Mutating an antibody Fv against a Paramecium ubiquitin-like domain-containing protein

The target was a ubiquitin-like domain-containing protein from Paramecium sonneborni.

Target sequence: MNQNITLLISCQEKGKIYNIEIDADSLVEELIAEFTELLNASNQSVSFLYHQRRLEPKQSFRSQGVVKGSQLELILKHHGGYIIFNQNE

Starting Fv, numbered sequentially along each chain: VH: QVQLVESGGGSVQPGRSLRLSCEASGFTISTGSAHWVRQPPGKGLEWVSSIYLVFNLIAYADSVKGRFTISRDNARNSLYLQMNSLRLEDTAFYYCAKSAPYTGGSPYWLYYWGQGTLVTVSS VL: QSVLTQPPSASGTPGQRVTISCSGSSSNIGSMDVYWYQQLPGTAPKLLIYRNNNRPSGVPDRFSGSRSGTSASLAISGLRSEDEADYYCAAKDSSLPGRAVFGTGTKVTVL

Predicted structure:
């Protein structure tokens, strides 16, 4: 079995930090989909920043250098407008 | 062809334990969310517990927190509910339910349902 | 634990329109999508309406849903005898991640 890694997901818009476990070989789009379900974000798009770079949805966490204990920033983009987010993380 | 089948129900005395199983066929439980929902005979639906399968977030109803444990086994394509310290008010049909896969469009919450298994707690 | 409030019963004659209310709070219906379930006698619930007003494939267009403020409504137009069932609203609750809540249920009778 692949070993899960823990990640910290910070969401400035919600003022929350999520501590999650995920298979590092999972595609980023899988996390996007489950956060969309969790946050009721069907009218929004979810994306993640790592080291100030947007993670590619169709690539794994491992292939993009995400390791155990990494911190990702969750970005919500509202349809019909844009959320201003902090890029100095 | 998609099917959820619950098992493990039965009659027990208060304070005892039961473990419910829910086996999926026709799809793999690997993404989305899976749930236990109960219904006392002749009464309404009550949410019991959920697990978000990709990142392992788990939630419980206040009435079962500390007594019930949701878990899954990907190799067996199964969801479980360990029910400890059972009480009279836990008597109900227990359904497992599953969200639809993300690959087919908009996700559906609590889309697939089993037919339920009866748990009776009586002295 | 919170619960969504529904009338205990509703009735109509064939062809009539029946509506079912579902009342919640800011942490559930006020901020989260509403789902509706039909439960025919002796069967498991079946998803009827998702994300407030959408129908899954196979659900007739005489079923419709709406949400406004902290309340939601299910409408059944062209009522048929096969619509005699229990109906539940449900929503996620934003008070804790992953928390959910069901309505108290409404028995629809076709006269």
């Amino acid at each position: 079995m692949n070993q899960n890694i823990t990640l910290l997901i910070s969401c400035q818009e919600k003022g929350k930090i999520y501590n999650i476990e995920i298979d590092a070989d999972s595609l980023v789009e899988e996390l996007i989909a489950e956060f969309t379900e969790l946050l009721n974000a069907s009218n929004q798009s979810v994306s993640f920043l790592y080291h100030q770079r947007r993670l590619e949805p169709k690539q794994s966490f491992r292939s993009q250098g995400v390791v155990k204990g990494s911190q990702l920033e969750l970005i919500l983009k509202h349809h019909g407008g844009y959320i201003i987010f902090n890029q100095n993380e | 062809q998609v099917q959820l089948v619950e098992s493990g129900g039965g009659s027990v005395q208060p304070g005892r334990s039961l473990r419910l199983s829910c086996e999926a066929s026709g799809f793999t439980i690997s993404t989305g969310s899976a749930h236990w929902v109960r219904q006392p005979p002749g009464k309404g639906l009550e949410w019991v517990s959920s697990i978000y399968l990709v990142f392992n977030l788990i939630a419980y109803a206040d009435s079962v927190k500390g007594r019930f444990t949701i878990s899954r086994d990907n190799a067996r394509n199964s969801l479980y509910l360990q029910m400890n310290s059972l009480r009279l008010e836990d008597t109900a049909f227990y359904y497992c339910a599953k969200s639809a896969p993300y690959t087919g469009g908009s996700p559906y919450w609590l889309y697939y349902w089993g037919q339920g298994t009866l748990v009776t707690v009586s002295s | 634990q919170s619960v969504l409030t529904q009338p205990p019963s509703a009735s109509g004659t064939p062809g009539q329109r029946v509506t079912i209310s579902c009342s919640g709070s800011s942490s559930n219906i006020g901020s989260m999508d509403v789902y509706w379930y039909q439960q025919l006698p002796g069967t498991a619930p079946k998803l009827l309406i998702y994300r407030n007003n959408n129908r899954p494939s196979g659900v007739p267009d005489r079923f419709s849903g709406s949400r406004s403020g902290t309340s939601a409504s299910l409408a059944i137009s062209g009522l048929r005898s096969e619509d005699e069932a229990d109906y539940y609203c449900a929503a996620k609750d934003s008070s804790l991640p992953g928390r959910a809540v069901f309505g108290t249920g409404t028995k629809v009778t076709v006269l």

All structures, and every verdict on whether a mutation helped, hurt or preserved binding, were computed rather than measured.

The first step, heavy-chain Ser99Leu, was predicted to be deleterious. Serine had only grazed target Glu37, whereas leucine pressed against it. The binder shifted, gaining contacts with target Tyr18, Glu29 and Glu34 but losing others with Glu30 and Leu31. A larger, nonpolar side chain may have fitted poorly beside the glutamate.

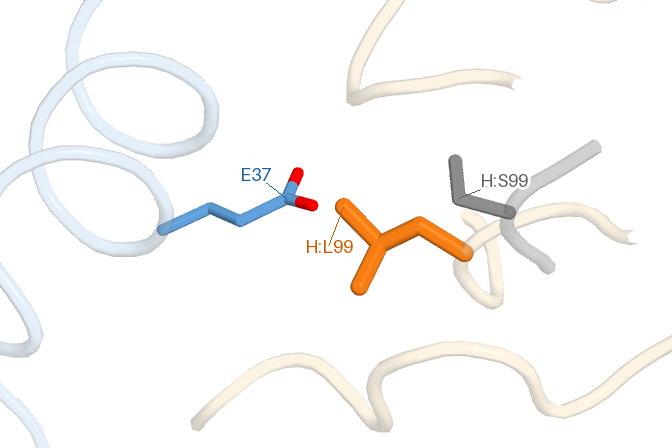
Heavy-chain Ser99Leu beside target Glu37, with the old side chain in gray, the new one in orange and the target in blue. Throughout, dashed lines are the polar contacts of just the one model drawn; a bond that most other predictions lack is treated as absent in the text.

Heavy-chain Phe55Trp/Tyr102Lys with light-chain Ser94Trp scored below the starting design. Heavy-chain Phe55 had nestled among target Ile20, Leu31, Glu34, Phe35 and Leu38, a largely hydrophobic patch. Heavy-chain Tyr102 had rested on target Ala33 and Glu37, and light-chain Ser94 had skimmed target Lys16. The variant could not be placed reliably, so its contacts offered no explanation.

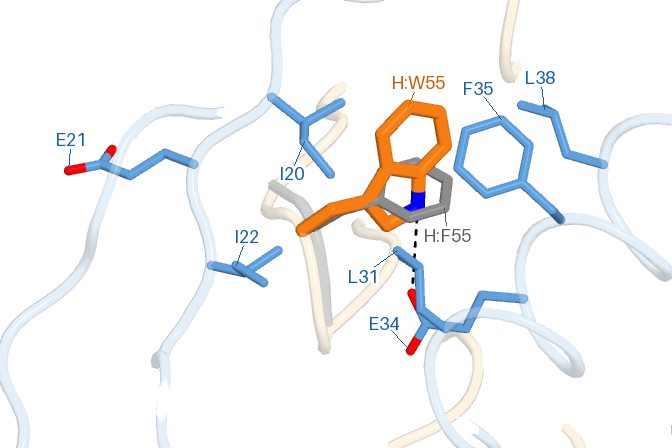
Heavy-chain Phe55Trp among target Ile20, Leu31, Glu34, Phe35 and Leu38.

Predicted binding was also reduced by heavy-chain Ser33Ala with light-chain Ser31Tyr/Lys92Phe. Heavy-chain Ser33 had hydrogen-bonded to target Glu37 and light-chain Lys92 to that residue's backbone, while light-chain Ser31 had brushed target Asn40. Alanine and phenylalanine side chains cannot donate such bonds, a plausible cost, although the new pose was uncertain.

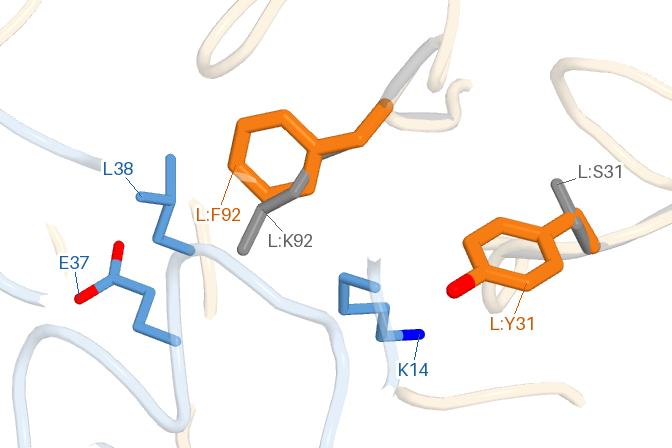
Light-chain Ser31Tyr/Lys92Phe, laid onto the earlier pose, with target Lys14, Glu37 and Leu38.

Heavy-chain Gly32Asn, in CDR-H1, came out behind in the prediction. The glycine had formed a backbone hydrogen bond with target Glu34, and with asparagine no dependable pose emerged. Glycine permits close approaches and unusual backbone angles, and the loop may have needed either.

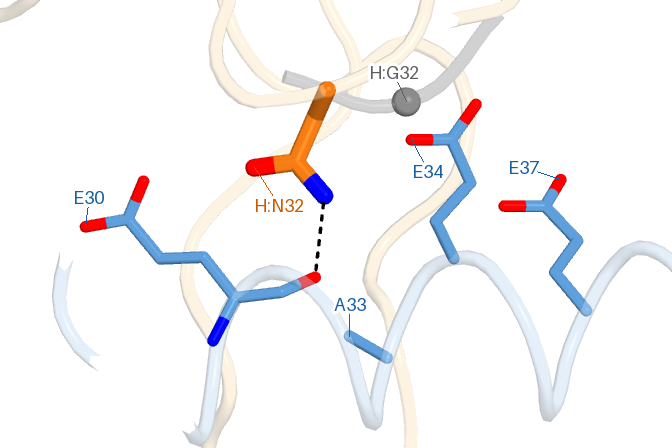
Heavy-chain Gly32Asn near target Glu30, Ala33, Glu34 and Glu37.

Heavy-chain Ser99Pro/Tyr102Met with light-chain Gly98Ile was computed to be unfavorable. The original heavy-chain pair had faced target Glu37, with the tyrosine also reaching Ala33, and the light-chain glycine had lightly touched target Leu38. Proline may have distorted CDR-H3, but the binding mode was unresolved and no single mutation could be blamed.

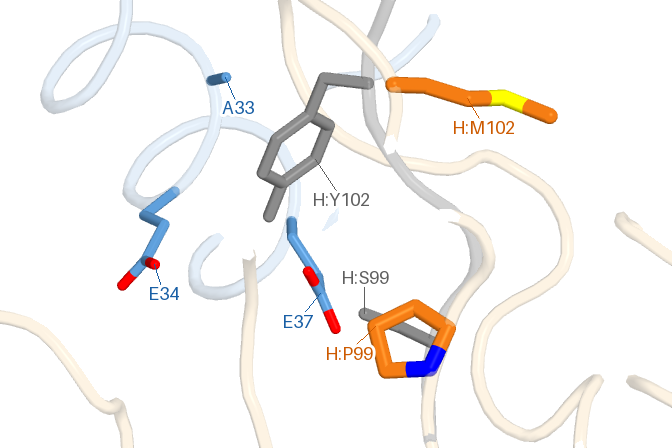
Heavy-chain Ser99Pro/Tyr102Met, laid onto the earlier pose, with target Ala33, Glu34 and Glu37.

Heavy-chain Phe55Met with light-chain Asp33Asn/Gly98Tyr greatly improved predicted binding and replaced the start as the working design. In CDR-H2, methionine kept phenylalanine's hydrophobic partners and its backbone-to-backbone hydrogen bond with target Glu21, and added a backbone hydrogen bond to target Glu34. Heavy-chain Tyr52 now leaned on that glutamate too. A flexible nonpolar side chain may have let the loop settle more closely than a rigid ring had.

Meanwhile, light-chain Asn33 added a hydrogen bond to the existing contact with target Asn40, and light-chain Tyr98 lay against target Tyr18 and Leu38, where glycine had offered little. All three mutations added contacts, so the credit could not be assigned.

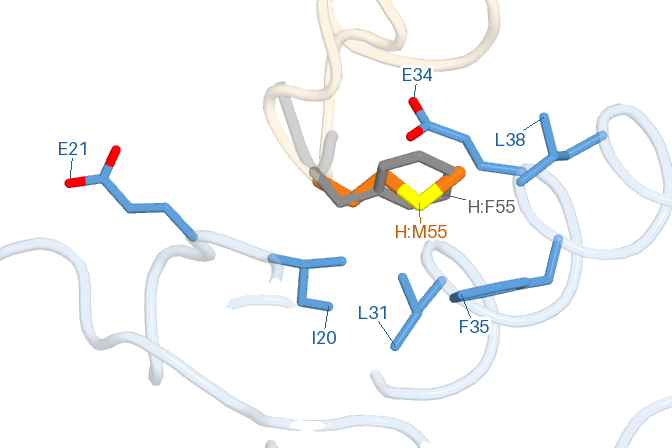
Heavy-chain Phe55Met among target Ile20, Glu21, Leu31, Glu34, Phe35 and Leu38.

Heavy-chain Trp109Phe with light-chain Asn33Ile/Lys92Gln was predicted to be neutral and was not kept. Either heavy-chain ring only brushed target Glu37. Light-chain Ile33 still touched target Asn40 but lacked the hydrogen bond, and light-chain Gln92 gave up lysine's bond to the target Glu37 backbone. Those bonds may have mattered little, or opposing effects may have cancelled.

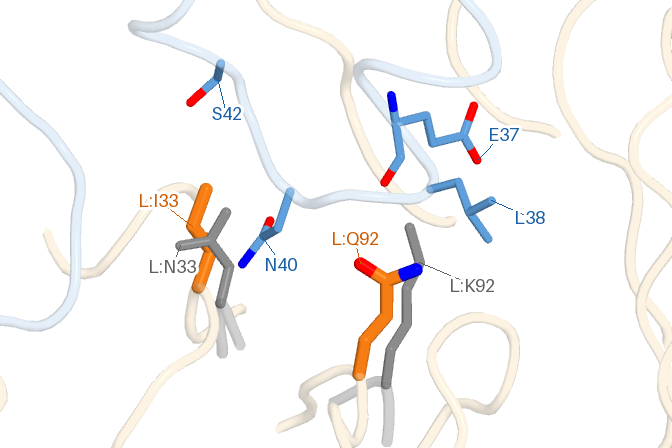
Light-chain Asn33Ile/Lys92Gln with target Glu37, Leu38, Asn40 and Ser42.

Light-chain Lys92Gln alone scored above the working design and was carried forward. This CDR-L3 position again traded its hydrogen bond for glancing contact with target Glu37, Leu38 and Asn40. Elsewhere, however, heavy-chain Asn56 settled against target Glu21 and heavy-chain Trp109 against target Glu37. Replacing a long, charged side chain with a neutral one perhaps eased the surrounding fit. The result also suggested that the other mutations of the previous step had together masked a benefit.

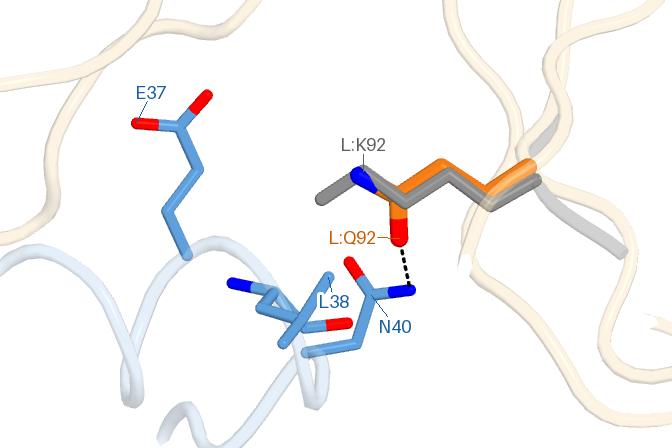
Light-chain Lys92Gln beside target Glu37, Leu38 and Asn40.

With light-chain Asn33Asp/Ser95Lys/Leu96Asp, predicted binding was essentially unchanged, and the working design stood. Light-chain Asp33 stayed against target Asn40 without the hydrogen bond. In CDR-L3, a faint contact with target Lys16 passed from position 96 to position 95, and light-chain Pro97 came to rest on target Leu38. Small gains and losses may have balanced.

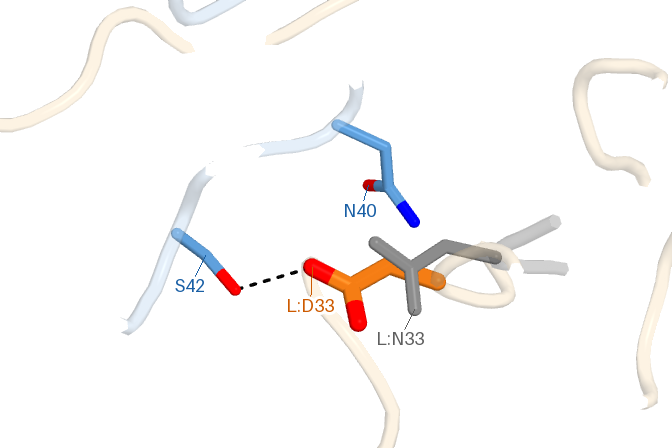
Light-chain Asn33Asp beside target Asn40 and Ser42.

Heavy-chain Thr31Lys/Leu53Arg with light-chain Ser94Glu came out far behind in the prediction. Heavy-chain Lys31 turned a simple contact with target Glu30 into a salt bridge, and heavy-chain Arg53 replaced a backbone bond to target Glu34 with salt bridges to both glutamates. Light-chain Glu94 made no lasting contact. Heavy-chain Met55, though unmutated, lost its backbone bonds to target Glu21 and Glu34, along with its packing against the latter. Pairing opposite charges apparently did not compensate for disturbing CDR-H2.

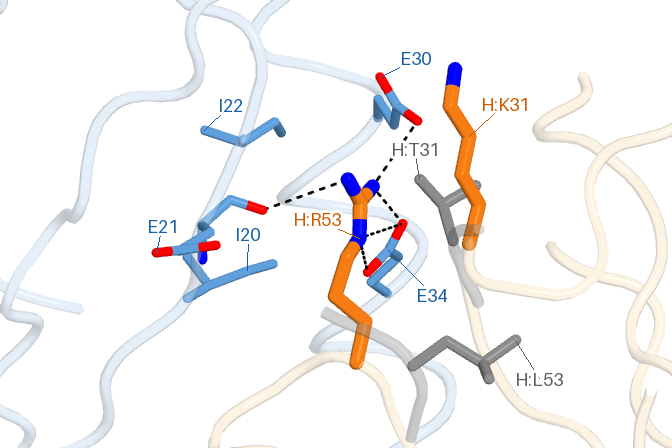
Heavy-chain Thr31Lys/Leu53Arg with target Ile20, Glu21, Glu30 and Glu34, the old binder laid onto the new pose.

Light-chain Ser95Lys by itself was predicted to be deleterious. Neither side chain held a persistent contact with the target, and heavy-chain Val54 even gained one with target Leu31, so the contacts did not explain the result. Repulsion from target Lys16 was one possibility.

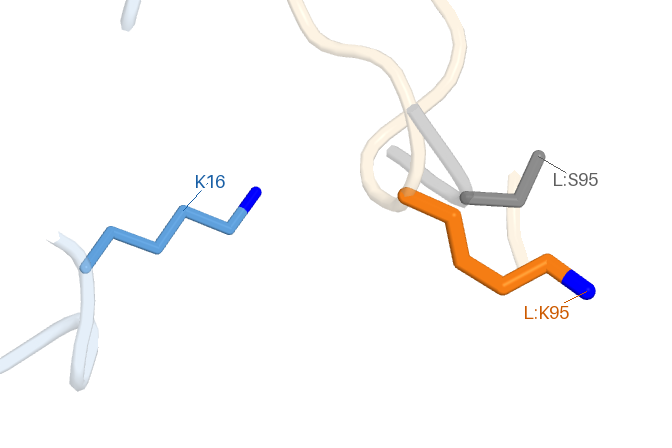
Light-chain Ser95Lys with target Lys16.

Heavy-chain Leu57Ile with light-chain Asn53Pro/Tyr98Trp was computed to be strongly unfavorable. Heavy-chain Leu57 had rested on target Leu38, whereas isoleucine merely grazed target Ile20. Light-chain Trp98 kept tyrosine's contact with target Leu38 and also reached Tyr18, while light-chain position 53 remained out of steady contact. The binder shifted, and target Glu21 lost both its backbone bond with heavy-chain Met55 and its contact with heavy-chain Asn56, again hinting that the seating of CDR-H2 mattered.

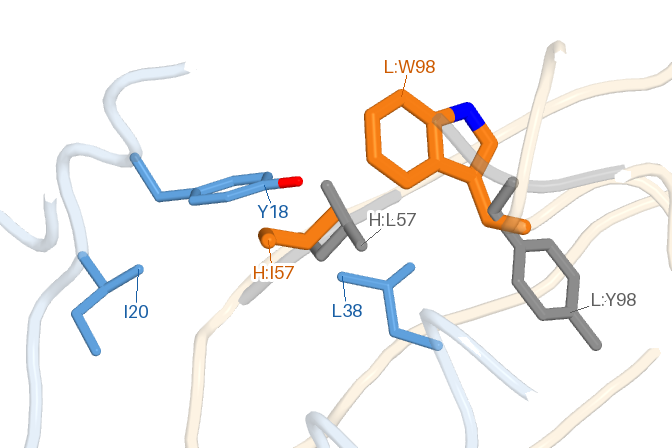
Light-chain Tyr98Trp and heavy-chain Leu57Ile with target Tyr18, Ile20 and Leu38, the old binder laid onto the new pose.

Heavy-chain Ser99Tyr scored below the working design. Like leucine earlier, tyrosine made fuller contact with target Glu37 than serine had. But heavy-chain Leu57 slid from target Leu38 to Ile20, and light-chain Arg51 lost touch with target Ser42. Bulk here seemed to buy local contact at the expense of the wider interface.

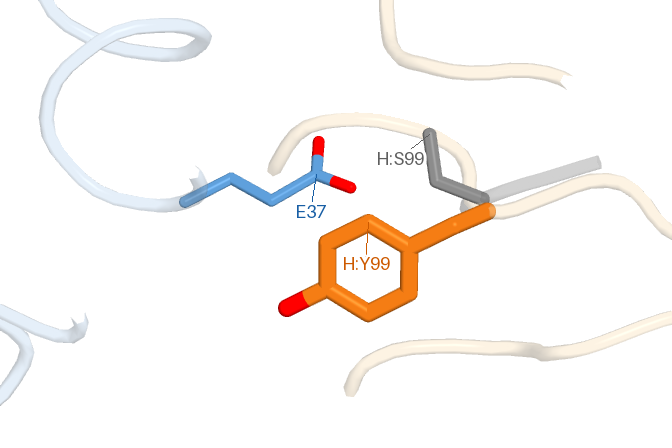
Heavy-chain Ser99Tyr beside target Glu37.

Heavy-chain Thr31Asn/Ser99Lys with light-chain Asn52Tyr sharply reduced predicted binding. Heavy-chain Asn31 only skimmed target Glu30, where threonine had sat firmly, and light-chain position 52 had no stable partner before or after. Heavy-chain Lys99 pressed against target Glu37 without forming a salt bridge. The pose moved, and heavy-chain Asn56 parted from target Glu21. This was consistent with crowding at heavy-chain position 99, though the step did not isolate it.

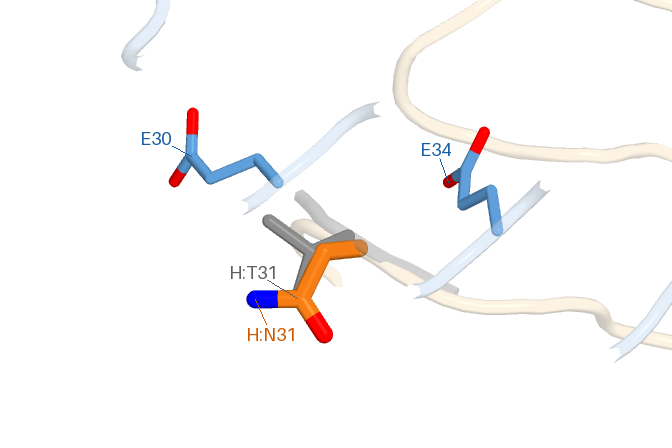
Heavy-chain Thr31Asn near target Glu30 and Glu34.

Heavy-chain Val54Ile with light-chain Asn33Tyr/Gln92Glu was predicted to be strongly deleterious. Heavy-chain Ile54 kept the backbone bond to target Glu34 but exchanged target Ile22 for Leu31, and light-chain Tyr33 lost the hydrogen bond to target Asn40. Light-chain Glu92 made the same faint contacts as glutamine while bringing a possibly repulsive charge near target Glu37. Heavy-chain Leu57 and Trp109 and light-chain Arg51 also let go of target Leu38, Glu37 and Ser42, respectively.

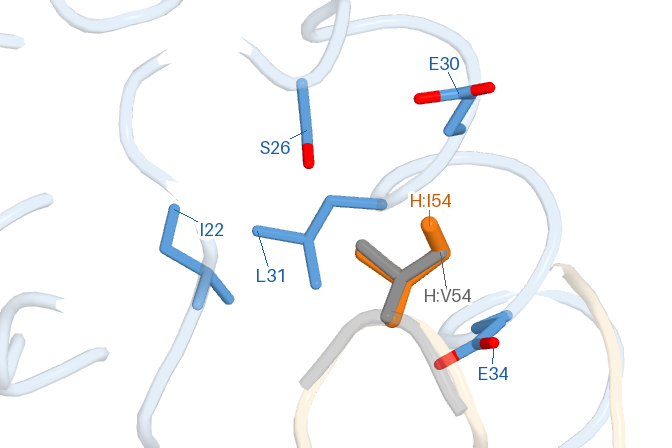
Heavy-chain Val54Ile among target Ile22, Glu30, Leu31 and Glu34.

Light-chain Asn33Asp/Leu96Asp/Tyr98Ala came out ahead in the prediction and was kept. Light-chain Asp33 remained against target Asn40, now with a backbone hydrogen bond. Light-chain Asp96 lost leucine's slight touch on target Lys16, and light-chain Ala98 retained little of tyrosine's contact with target Leu38. Their neighbors gained instead: light-chain Gln92 bonded to the target Leu38 backbone, light-chain Pro97 rested on that leucine, and light-chain Ser95 made a backbone bond to target Lys16. CDR-L3 may have settled better as a whole, but none of these mutations was tested alone.

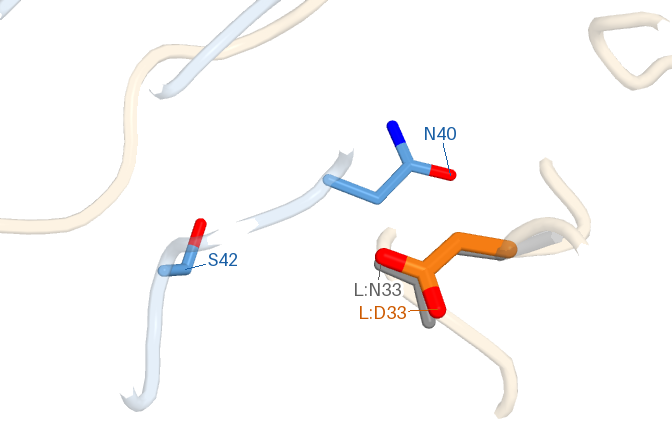
Light-chain Asn33Asp with target Asn40 and Ser42.

That variant was the best overall, with a confidently modelled interface and predicted binding far above that of the start. It carried heavy-chain Phe55Met and light-chain Lys92Gln/Leu96Asp/Gly98Ala, light-chain position 33 having returned to its original aspartate.

Final sequence: VH: QVQLVESGGGSVQPGRSLRLSCEASGFTISTGSAHWVRQPPGKGLEWVSSIYLVMNLIAYADSVKGRFTISRDNARNSLYLQMNSLRLEDTAFYYCAKSAPYTGGSPYWLYYWGQGTLVTVSS VL: QSVLTQPPSASGTPGQRVTISCSGSSSNIGSMDVYWYQQLPGTAPKLLIYRNNNRPSGVPDRFSGSRSGTSASLAISGLRSEDEADYYCAAQDSSDPARAVFGTGTKVTVL

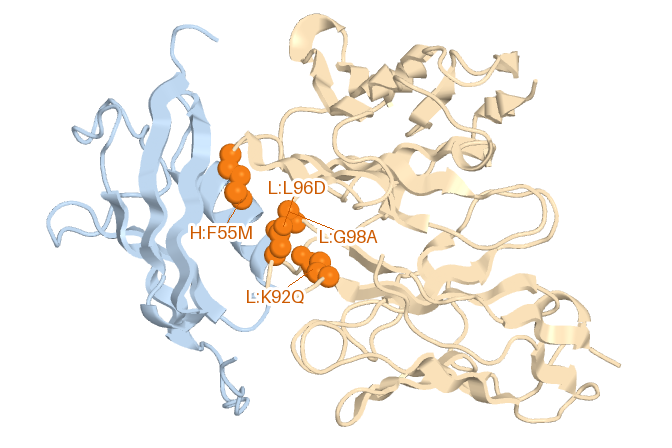
The whole final complex, with the target in pale blue, the binder in pale orange and side chains that differ from the start as orange spheres.

For this target, the predictions favored an interface built around CDR-H2. Heavy-chain position 55 suited a flexible hydrophobic side chain, with methionine lying against target Ile20, Leu31, Phe35 and Leu38 and pairing its backbone with Glu21. Heavy-chain Gly32, Leu53, Val54 and Met55 held target Glu34 through backbone hydrogen bonds, while heavy-chain Tyr52 and Leu57 covered target Leu38. Target Glu37 was best met by small hydrogen-bond donors, heavy-chain Ser33 and Ser99, both bonded to it in the final model.

On the light chain, the predictions favored neutral, polar glutamine over lysine at position 92, and aspartate or asparagine at position 33, facing target Asn40. Light-chain position 98 did not need a large ring. The changes to avoid were bulk at heavy-chain position 99, asparagine in place of heavy-chain Gly32, lysine at light-chain position 95, and combinations that broke the backbone pairing with target Glu21, even when they offered new salt bridges.